Side-chain swaps in a minibinder against a Streptomyces peptidoglycan-binding domain-containing protein

Target, from an unclassified Streptomyces (possibly one domain of the protein): MGPGDRGAAVTHLQVLLFDQGKTYVSTTGVYDSATVRAVREIQREHGITGDRPGYYGPATRAALEAG

Starting minibinder, 94 residues: SNLSEEEVQDIMSEVGRELLRRTRRYKKSLVRLVMSLYRADFQRAGRKIVERAEGKSKEEVRDEILENFLKIFRAGAKEVRREARRAKRAKKSQ

A model of the two together, with the target as the first chain:
Amino acid sequence: MGPGDRGAAVTHLQVLLFDQGKTYVSTTGVYDSATVRAVREIQREHGITGDRPGYYGPATRAALEAG
Amino acid sequence: SNLSEEEVQDIMSEVGRELLRRTRRYKKSLVRLVMSLYRADFQRAGRKIVERAEGKSKEEVRDEILENFLKIFRAGAKEVRREARRAKRAKKSQ
Repeated sequence: MGPGDRGAAVTHLQVLLFDQGKTYVSTTGVYDSATVRAVREIQREHGITGDRPGYYGPATRAALEAG
Repeated sequence: SNLSEEEVQDIMSEVGRELLRRTRRYKKSLVRLVMSLYRADFQRAGRKIVERAEGKSKEEVRDEILENFLKIFRAGAKEVRREARRAKRAKKSQ
């Protein structure tokens, strides 16, 4: 899941990001620049290297769902 | 004094980080529950303050948002803890 994607799965990601303190993330259901930034920040904070920067992949999902 | 989208994102990022720092004495599960239950209130407060930022510095906007977020969080945490206590008493009296 990544830039330009939309739908309920994107909204769910945005909720998880907000709940982790990325309060600039809207829950619009559009994978916008704020969502890209927030995912990149989460990846950096958790040392995630298995996913493309700014893209919500399996490693990033595991980190958000665990935390 | 119009804030760009990037400037708003920067302000909100600082606010989110500081909110988590100021609430670290709480259990993480409580913090996440309050963030989840009161998400709409946080988002509305932030949006209103940004919309009314005319003539304010970025620092003034940041501080105003943070102060409001802390108020929302503290009220929400108090309510969550109050509900937990009431549920415990109801269970004990059964």

The site combined helical residues of the target (Val15, Phe18, Asp19, Ala34, Arg37) with a loop carrying Gly21, Thr23 and Tyr24. At the start, binder helix 1 lay against Tyr24 and Arg37, helix 2 covered Phe18 and Asp19, and helix 3 reached Thr23. Every structure here was computed, and every verdict on binding is a prediction from a modelled interface rather than a measurement. Each trial added swaps to the best design so far, called the parent.

Trial 1 was S13K+R39L, and in a word the prediction was: worse. Binder Ser13 had rested on target Tyr24, while Arg39 had lain across target Val15 and Phe18 and formed a salt bridge with Asp19. The variant could not be placed reliably. Leucine cannot pair with a carboxylate and lysine needs more room than serine, so either swap could have been responsible.

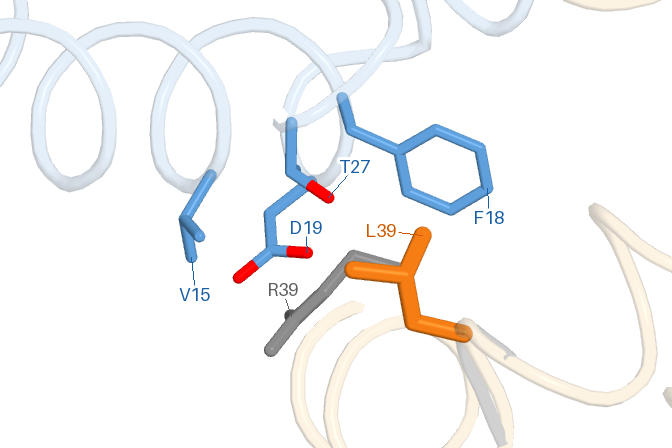
R39L overlaid on the parent's pose, with the old side chain gray, the new one orange, and target Val15, Phe18, Asp19 and Thr27 blue. Here and below, any dashes link polar atoms that lie close in one sampled model; the text follows the consensus of the predictions, so the two can differ.

For trial 2, S13A+L33A, predicted affinity rose far above the parent's. Binder Ala13 sat against target Tyr24 as serine had, position 33 made no lasting contact in either form, and binder Met35 gained a contact with target Asp19. A methyl group may suit an aromatic ring better than a hydroxyl does, and alanine favors a helix, but neither swap was tested alone. Both were carried forward.

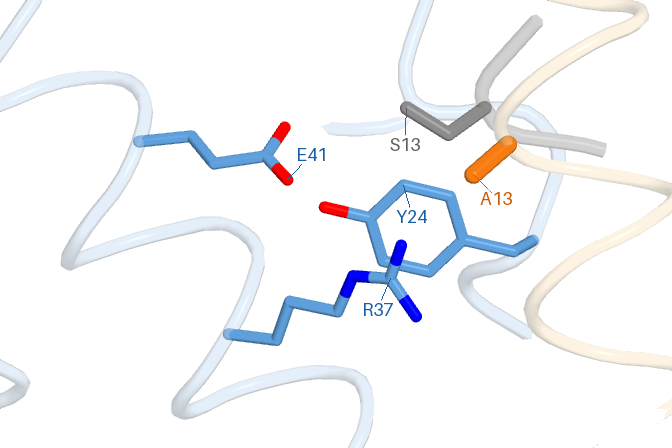
S13A beside target Tyr24, Arg37 and Glu41.

Trial 3, L20H+F42M+F69Y, was annotated as probably a far worse binder. In the parent, Leu20, Phe42 and Phe69 had touched target Gly21, Phe18 and Thr23 respectively. No dependable pose emerged for the variant. Adding polar groups at two nonpolar contacts while removing an aromatic partner of Phe18 plausibly made this surface less favorable to bury.

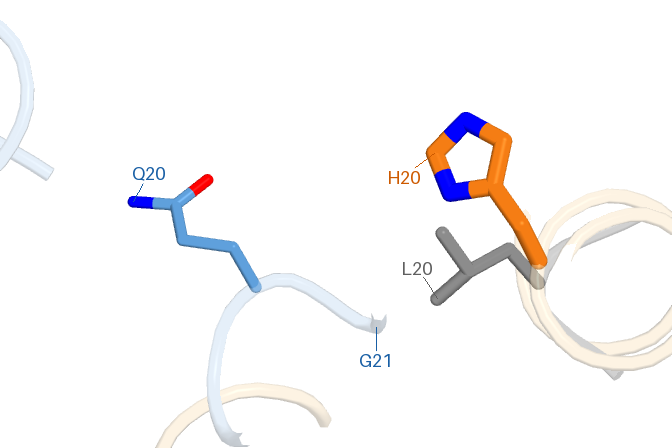
L20H on the parent's pose, near target Gln20 and Gly21.

Given A13V+S36N+R39F in trial 4, the binder was expected to bind far worse. Its position became uncertain, leaving only the old contacts as a guide: Ala13 had met target Tyr24, and both Ser36 and Arg39 had made polar bonds to target Asp19. Phenylalanine cannot replace the salt bridge, and branched valine may have crowded the tyrosine.

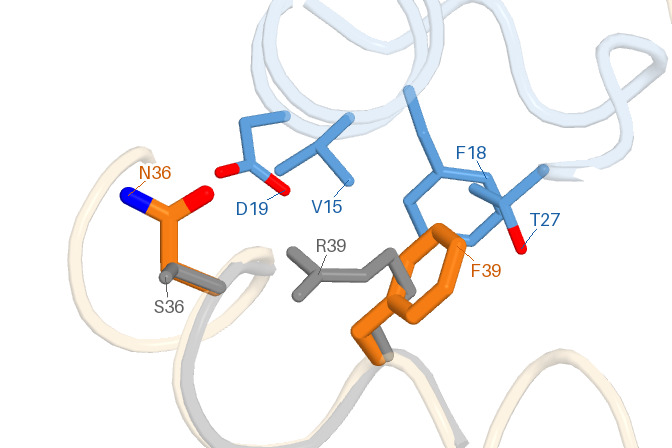
R39F and S36N on the parent's pose, with target Val15, Phe18 and Asp19.

Trial 5, D10K+A13R, greatly weakened predicted affinity. Binder Asp10 had formed a salt bridge with target Arg37, close to where Ala13 met Tyr24. The model settled on no clear arrangement, but two new positive side chains near a target arginine would be expected to turn attraction into repulsion.

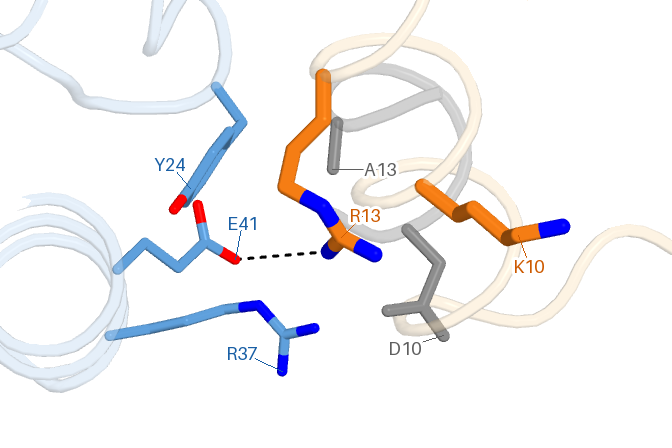
A13R and D10K with target Tyr24, Arg37 and Glu41.

With M12H+R39E+Q43I in trial 6, the design was predicted to bind far more loosely. Binder Met12 had lain against target Thr23 and Tyr24, and Arg39 and Gln43 against Phe18. The new contacts could not be read with confidence. Glutamate at 39 would face target Asp19 with a like charge, a likely cost that could not be separated from the other swaps.

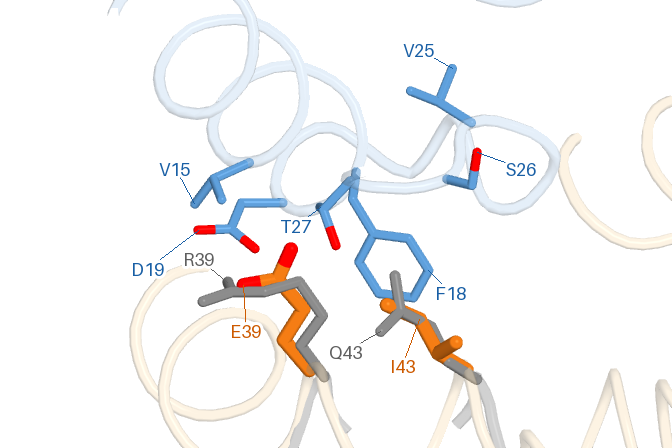
R39E and Q43I on the parent's pose, with target Phe18, Asp19, Val25 and Thr27.

Trial 7 was T23A+F69W, and the one-word prediction was: better. The binder's own residue 23 had no persistent target contact before or after. Binder Trp69 leaned on target Thr23 as phenylalanine had, and its larger ring may have filled the space more fully. Elsewhere, binder Glu5 gained a hydrogen bond to target Ser33, and Gln43 gained one to the backbone of target Val25. Binder Met12 and Leu20 lost their packing on target Thr23 and Gly21, and Arg32 its bond to target Gly67. The pair was kept, with the credit undivided.

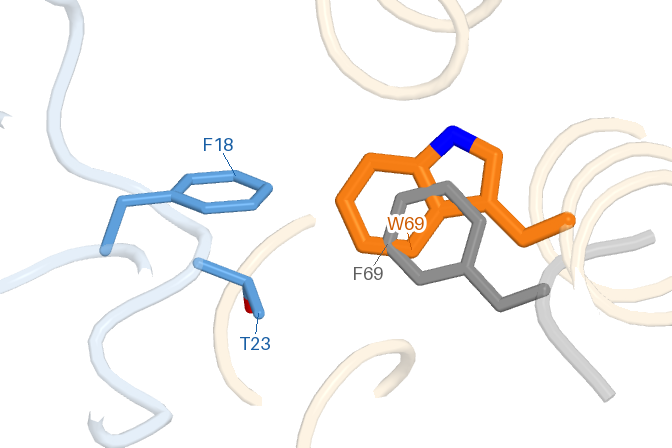
F69W beside target Phe18 and Thr23.

For trial 8, A13V+R32Y, computed affinity fell steeply. Binder Arg32 had only grazed target Gly67, whereas Ala13 had sat directly on Tyr24. With no trustworthy pose the cause stayed open, though a second loss involving valine at 13 suggested that the position had little spare room.

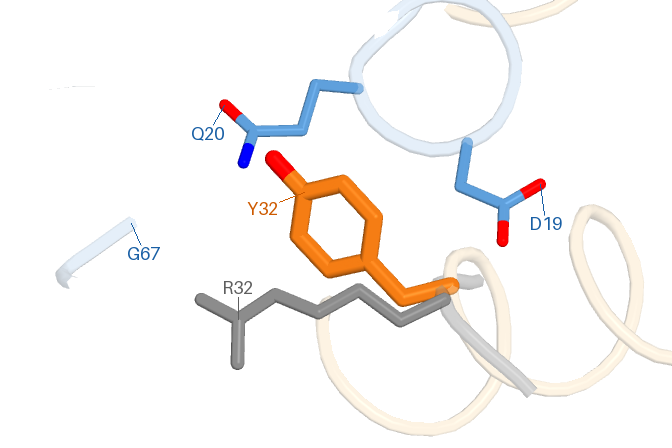
R32Y on the parent's pose, near target Asp19, Gln20 and Gly67.

Trial 9, E5S+Q9W+S36H, went down as probably a much worse binder. Binder Glu5 and Gln9 had both hydrogen-bonded to target Ser33. Ser5 made no stable contact, and Trp9 covered target Tyr24, Ser33 and Ala34 without that bond. Binder His36 bonded to target Asp19, while Arg39 lost its salt bridge there and turned to Thr27, and Arg32 regained its bond to target Gly67. Histidine may have displaced arginine from its partner, a reminder that a new hydrogen bond can come at the price of a better interaction.

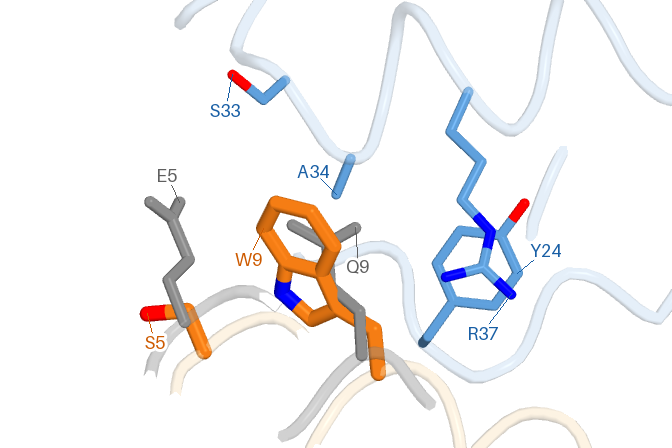
Q9W and E5S with target Tyr24, Ser33, Ala34 and Arg37.

Given L20M+R32K in trial 10, the binder was predicted to bind worse. Both positions made closer contact than before, Met20 against target Gly21 and Lys32 through a hydrogen bond to the Gly67 backbone. However, binder Glu5 lost its bond to target Ser33, and Gln43 its bonds to target Val25 and Thr27. The local gains apparently did not repay those losses.

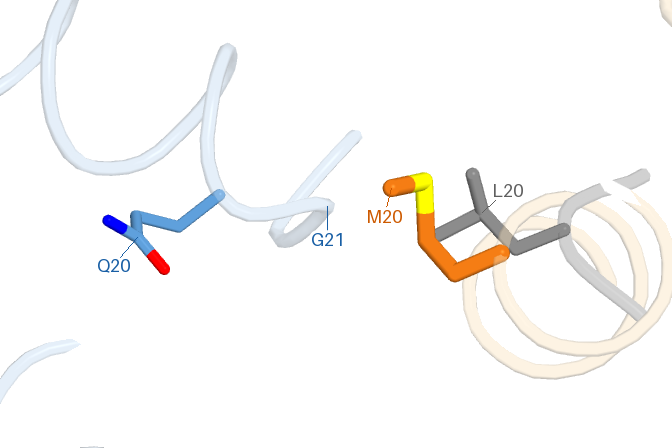
L20M beside target Gln20 and Gly21.

Trial 11, Q9R+M35H, sharply weakened modelled affinity. Binder Gln9 had fitted against target Tyr24 and Ala34 while bonding to Ser33, and Met35 had rested on target Phe18. The variant found no convincing placement. Arginine may have been repelled by target Arg37, and histidine is a more polar, less pliable neighbor for a phenyl ring than methionine.

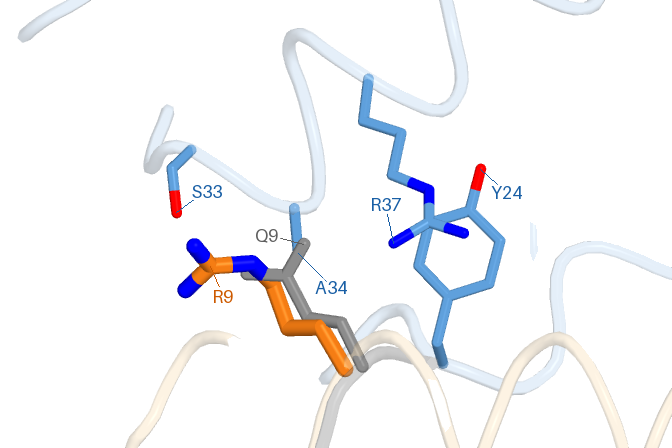
Q9R on the parent's pose, with target Tyr24, Ser33, Ala34 and Arg37.

With D10E+R32E in trial 12, the design was computed to bind much more loosely. Glutamate preserved the charge with which binder Asp10 had paired with target Arg37, and Arg32 had hardly reached target Gly67. No reliable pose was obtained, and the old contacts did not readily explain so large a loss.

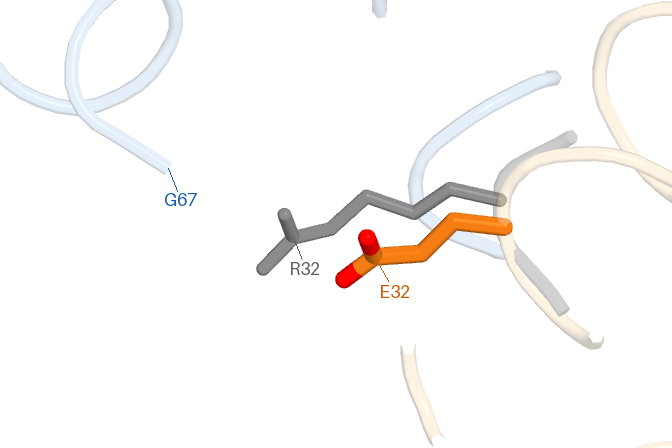
R32E on the parent's pose, near target Gly67.

Trial 13 was G16N+M35R+R39I, and the prediction, in short, was: far worse. Binder Gly16 had just brushed target Thr23, while Met35 and Arg39 had flanked target Phe18. The resulting complex was uncertain. Isoleucine could not keep the salt bridge to target Asp19, and an arginine one helical turn away did not rescue this combination. Asparagine also added bulk where there had been no side chain.

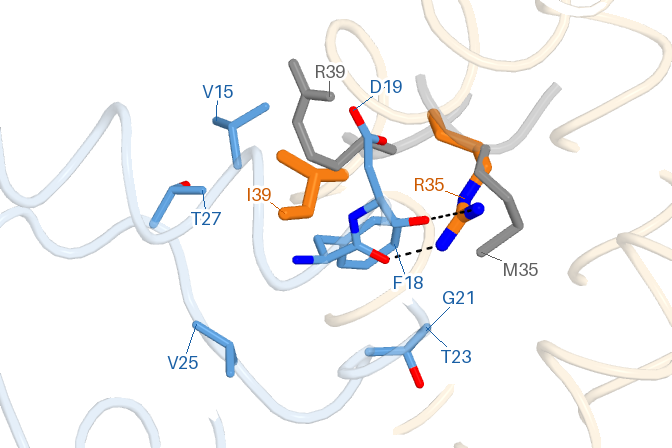
R39I and M35R with target Val15, Phe18, Asp19 and Thr23.

For trial 14, E18Q+Q43R, expected affinity dropped far below the parent's. Binder Glu18 had made no regular contact, but Gln43 had touched target Phe18 and hydrogen-bonded to Thr27 and the Val25 backbone. Although the variant's pose was unresolved, Q43R seemed the likelier cause, since arginine is longer and lacks glutamine's hydrogen-bond-accepting side-chain oxygen.

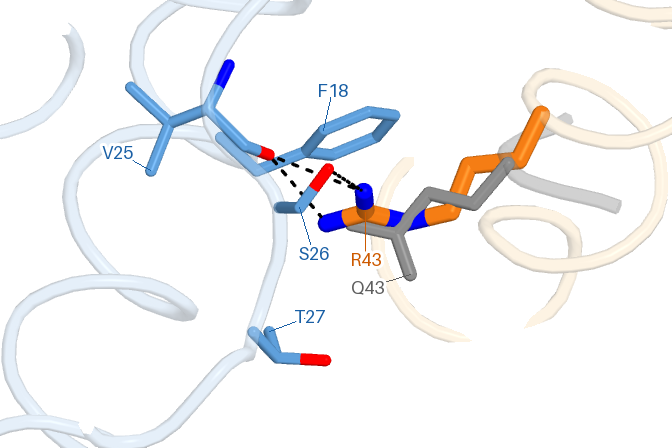
Q43R with target Phe18, Val25, Ser26 and Thr27.

Trial 15, E6S+S36E+A87S, was marked as probably a far worse binder. Binder Glu6 and Ser36 had made only glancing contact with target Arg37 and Asp19 respectively, and Ala87 had no steady partner. The variant could not be docked with confidence. Glu36 would bring a negative charge beside Asp19, and losing Glu6 may have reduced attraction to Arg37.

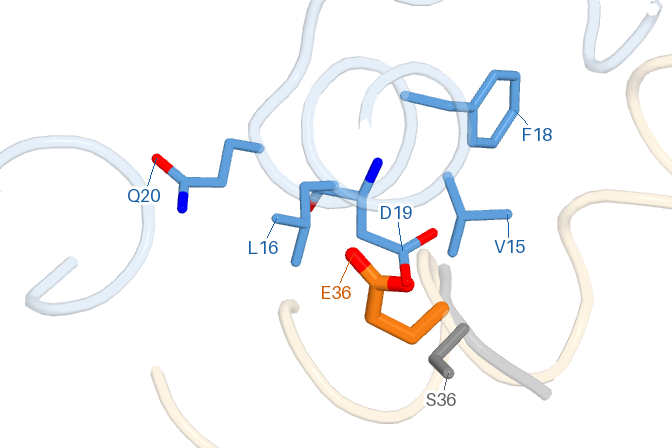
S36E on the parent's pose, with target Val15, Phe18, Asp19 and Gln20.

Given A13P+M35E+Q43T in trial 16, the binder was expected to bind much worse. No credible pose remained, and each swap had a plausible cost. Proline could distort helix 1 where Ala13 had met target Tyr24, glutamate put a charge where Met35 had met target Phe18, and threonine was probably too short for Gln43's bonds to the target loop.

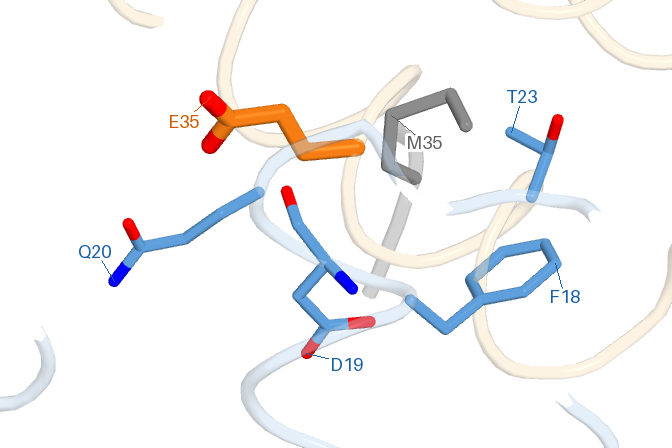
M35E on the parent's pose, with target Phe18, Asp19, Gln20 and Thr23.

Trial 17, Q9W+M35L, weakened predicted affinity by a wide margin. Binder Trp9 spread over target Tyr24, Ser33, Ala34 and Arg37 but lacked glutamine's hydrogen bond, and Leu35 met target Asp19 instead of Phe18. Binder Met12 and Leu20 gained packing on target Thr23 and Gln20, while Glu5 and Gln43 lost their hydrogen bonds to the target. Broader contact seemed a poor substitute for matched polar groups.

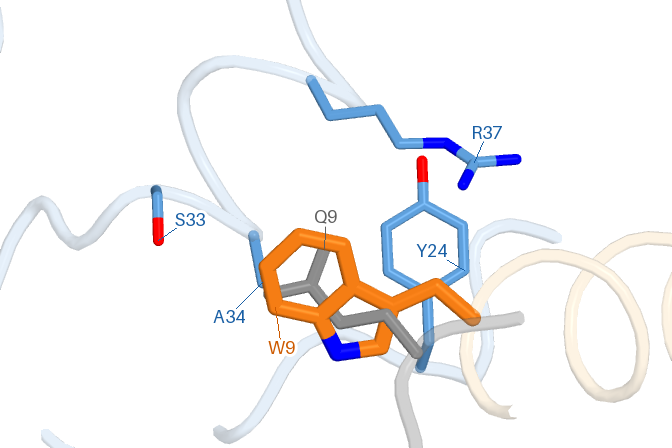
Q9W with target Tyr24, Ser33, Ala34 and Arg37.

With L20F+Q43S in trial 18, the design was modelled as binding far more loosely. Binder Phe20 settled against target Gly21, which leucine had scarcely reached. Ser43, however, only skimmed target Phe18 and made neither of glutamine's bonds to Val25 and Thr27. Reach, as well as polarity, appeared to matter at 43.

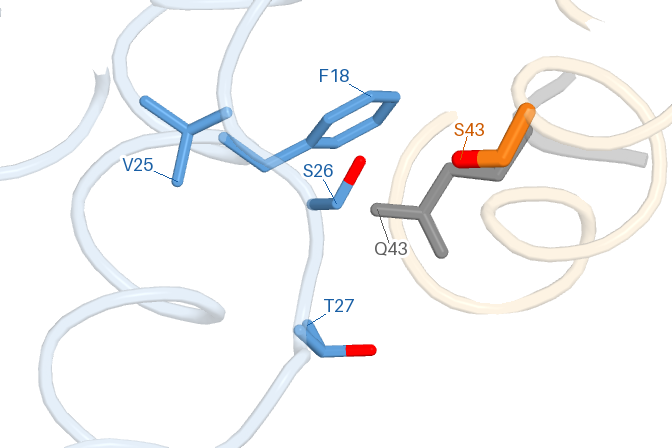
Q43S with target Phe18, Val25, Ser26 and Thr27.

Trial 19 was M12L+L37K+R47E, and in a word the prediction was: better. Binder Leu12 kept methionine's contact with target Tyr24 and its backbone hydrogen bond to Thr23. Positions 37 and 47 had no sustained target contact in either design. The contacts therefore did not explain the gain, and all three swaps were kept.

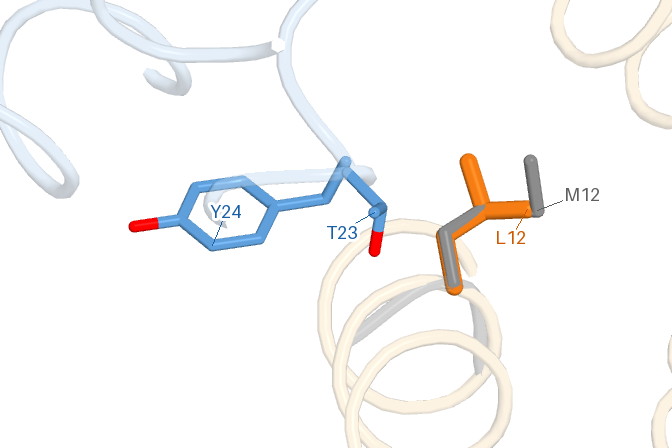
M12L beside target Thr23 and Tyr24.

The best design overall came from trial 19 and carried M12L+S13A+T23A+L33A+L37K+R47E+F69W. It was predicted to bind far better than the start, with a confidently modelled interface.

Final sequence: SNLSEEEVQDILAEVGRELLRRARRYKKSLVRAVMSKYRADFQRAGEKIVERAEGKSKEEVRDEILENWLKIFRAGAKEVRREARRAKRAKKSQ

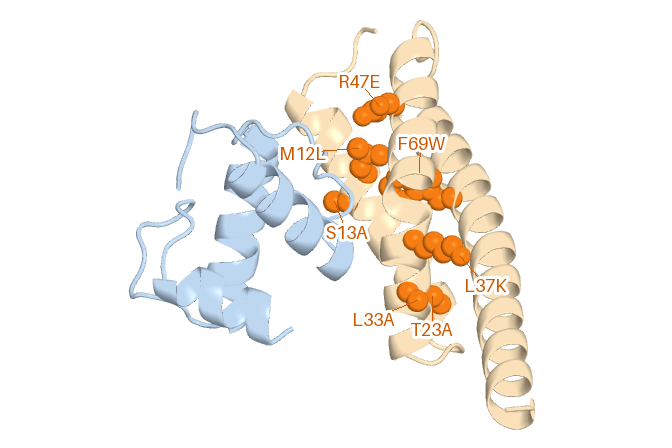
The whole final complex, with the target pale blue, the binder pale orange, and side chains that differ from the start as orange spheres.

The predictions favored close packing around the target's Phe18 and Tyr24, bordered by well-matched polar contacts. On binder helix 1, that meant small Ala13 and nonpolar Leu12 against target Tyr24, Gln9 bonding to target Ser33, and Asp10 pairing with target Arg37. On helix 2, Met35, Arg39, Phe42 and Gln43 surrounded target Phe18. Binder Arg39 and the small, polar Ser36 also engaged target Asp19, while Gln43 reached target Val25 and Thr27. Helix 3 supplied a large aromatic, Trp69, against target Thr23.

The predictions disfavored designs with bulk or proline at binder position 13, tryptophan or arginine at 9, larger residues at 36, or any tested replacement of Met35, Arg39 or Gln43. They also went against like charges near target Asp19 or Arg37, and against extra packing gained at the expense of hydrogen bonds. Because every trial combined swaps, these preferences for single positions remain inferences.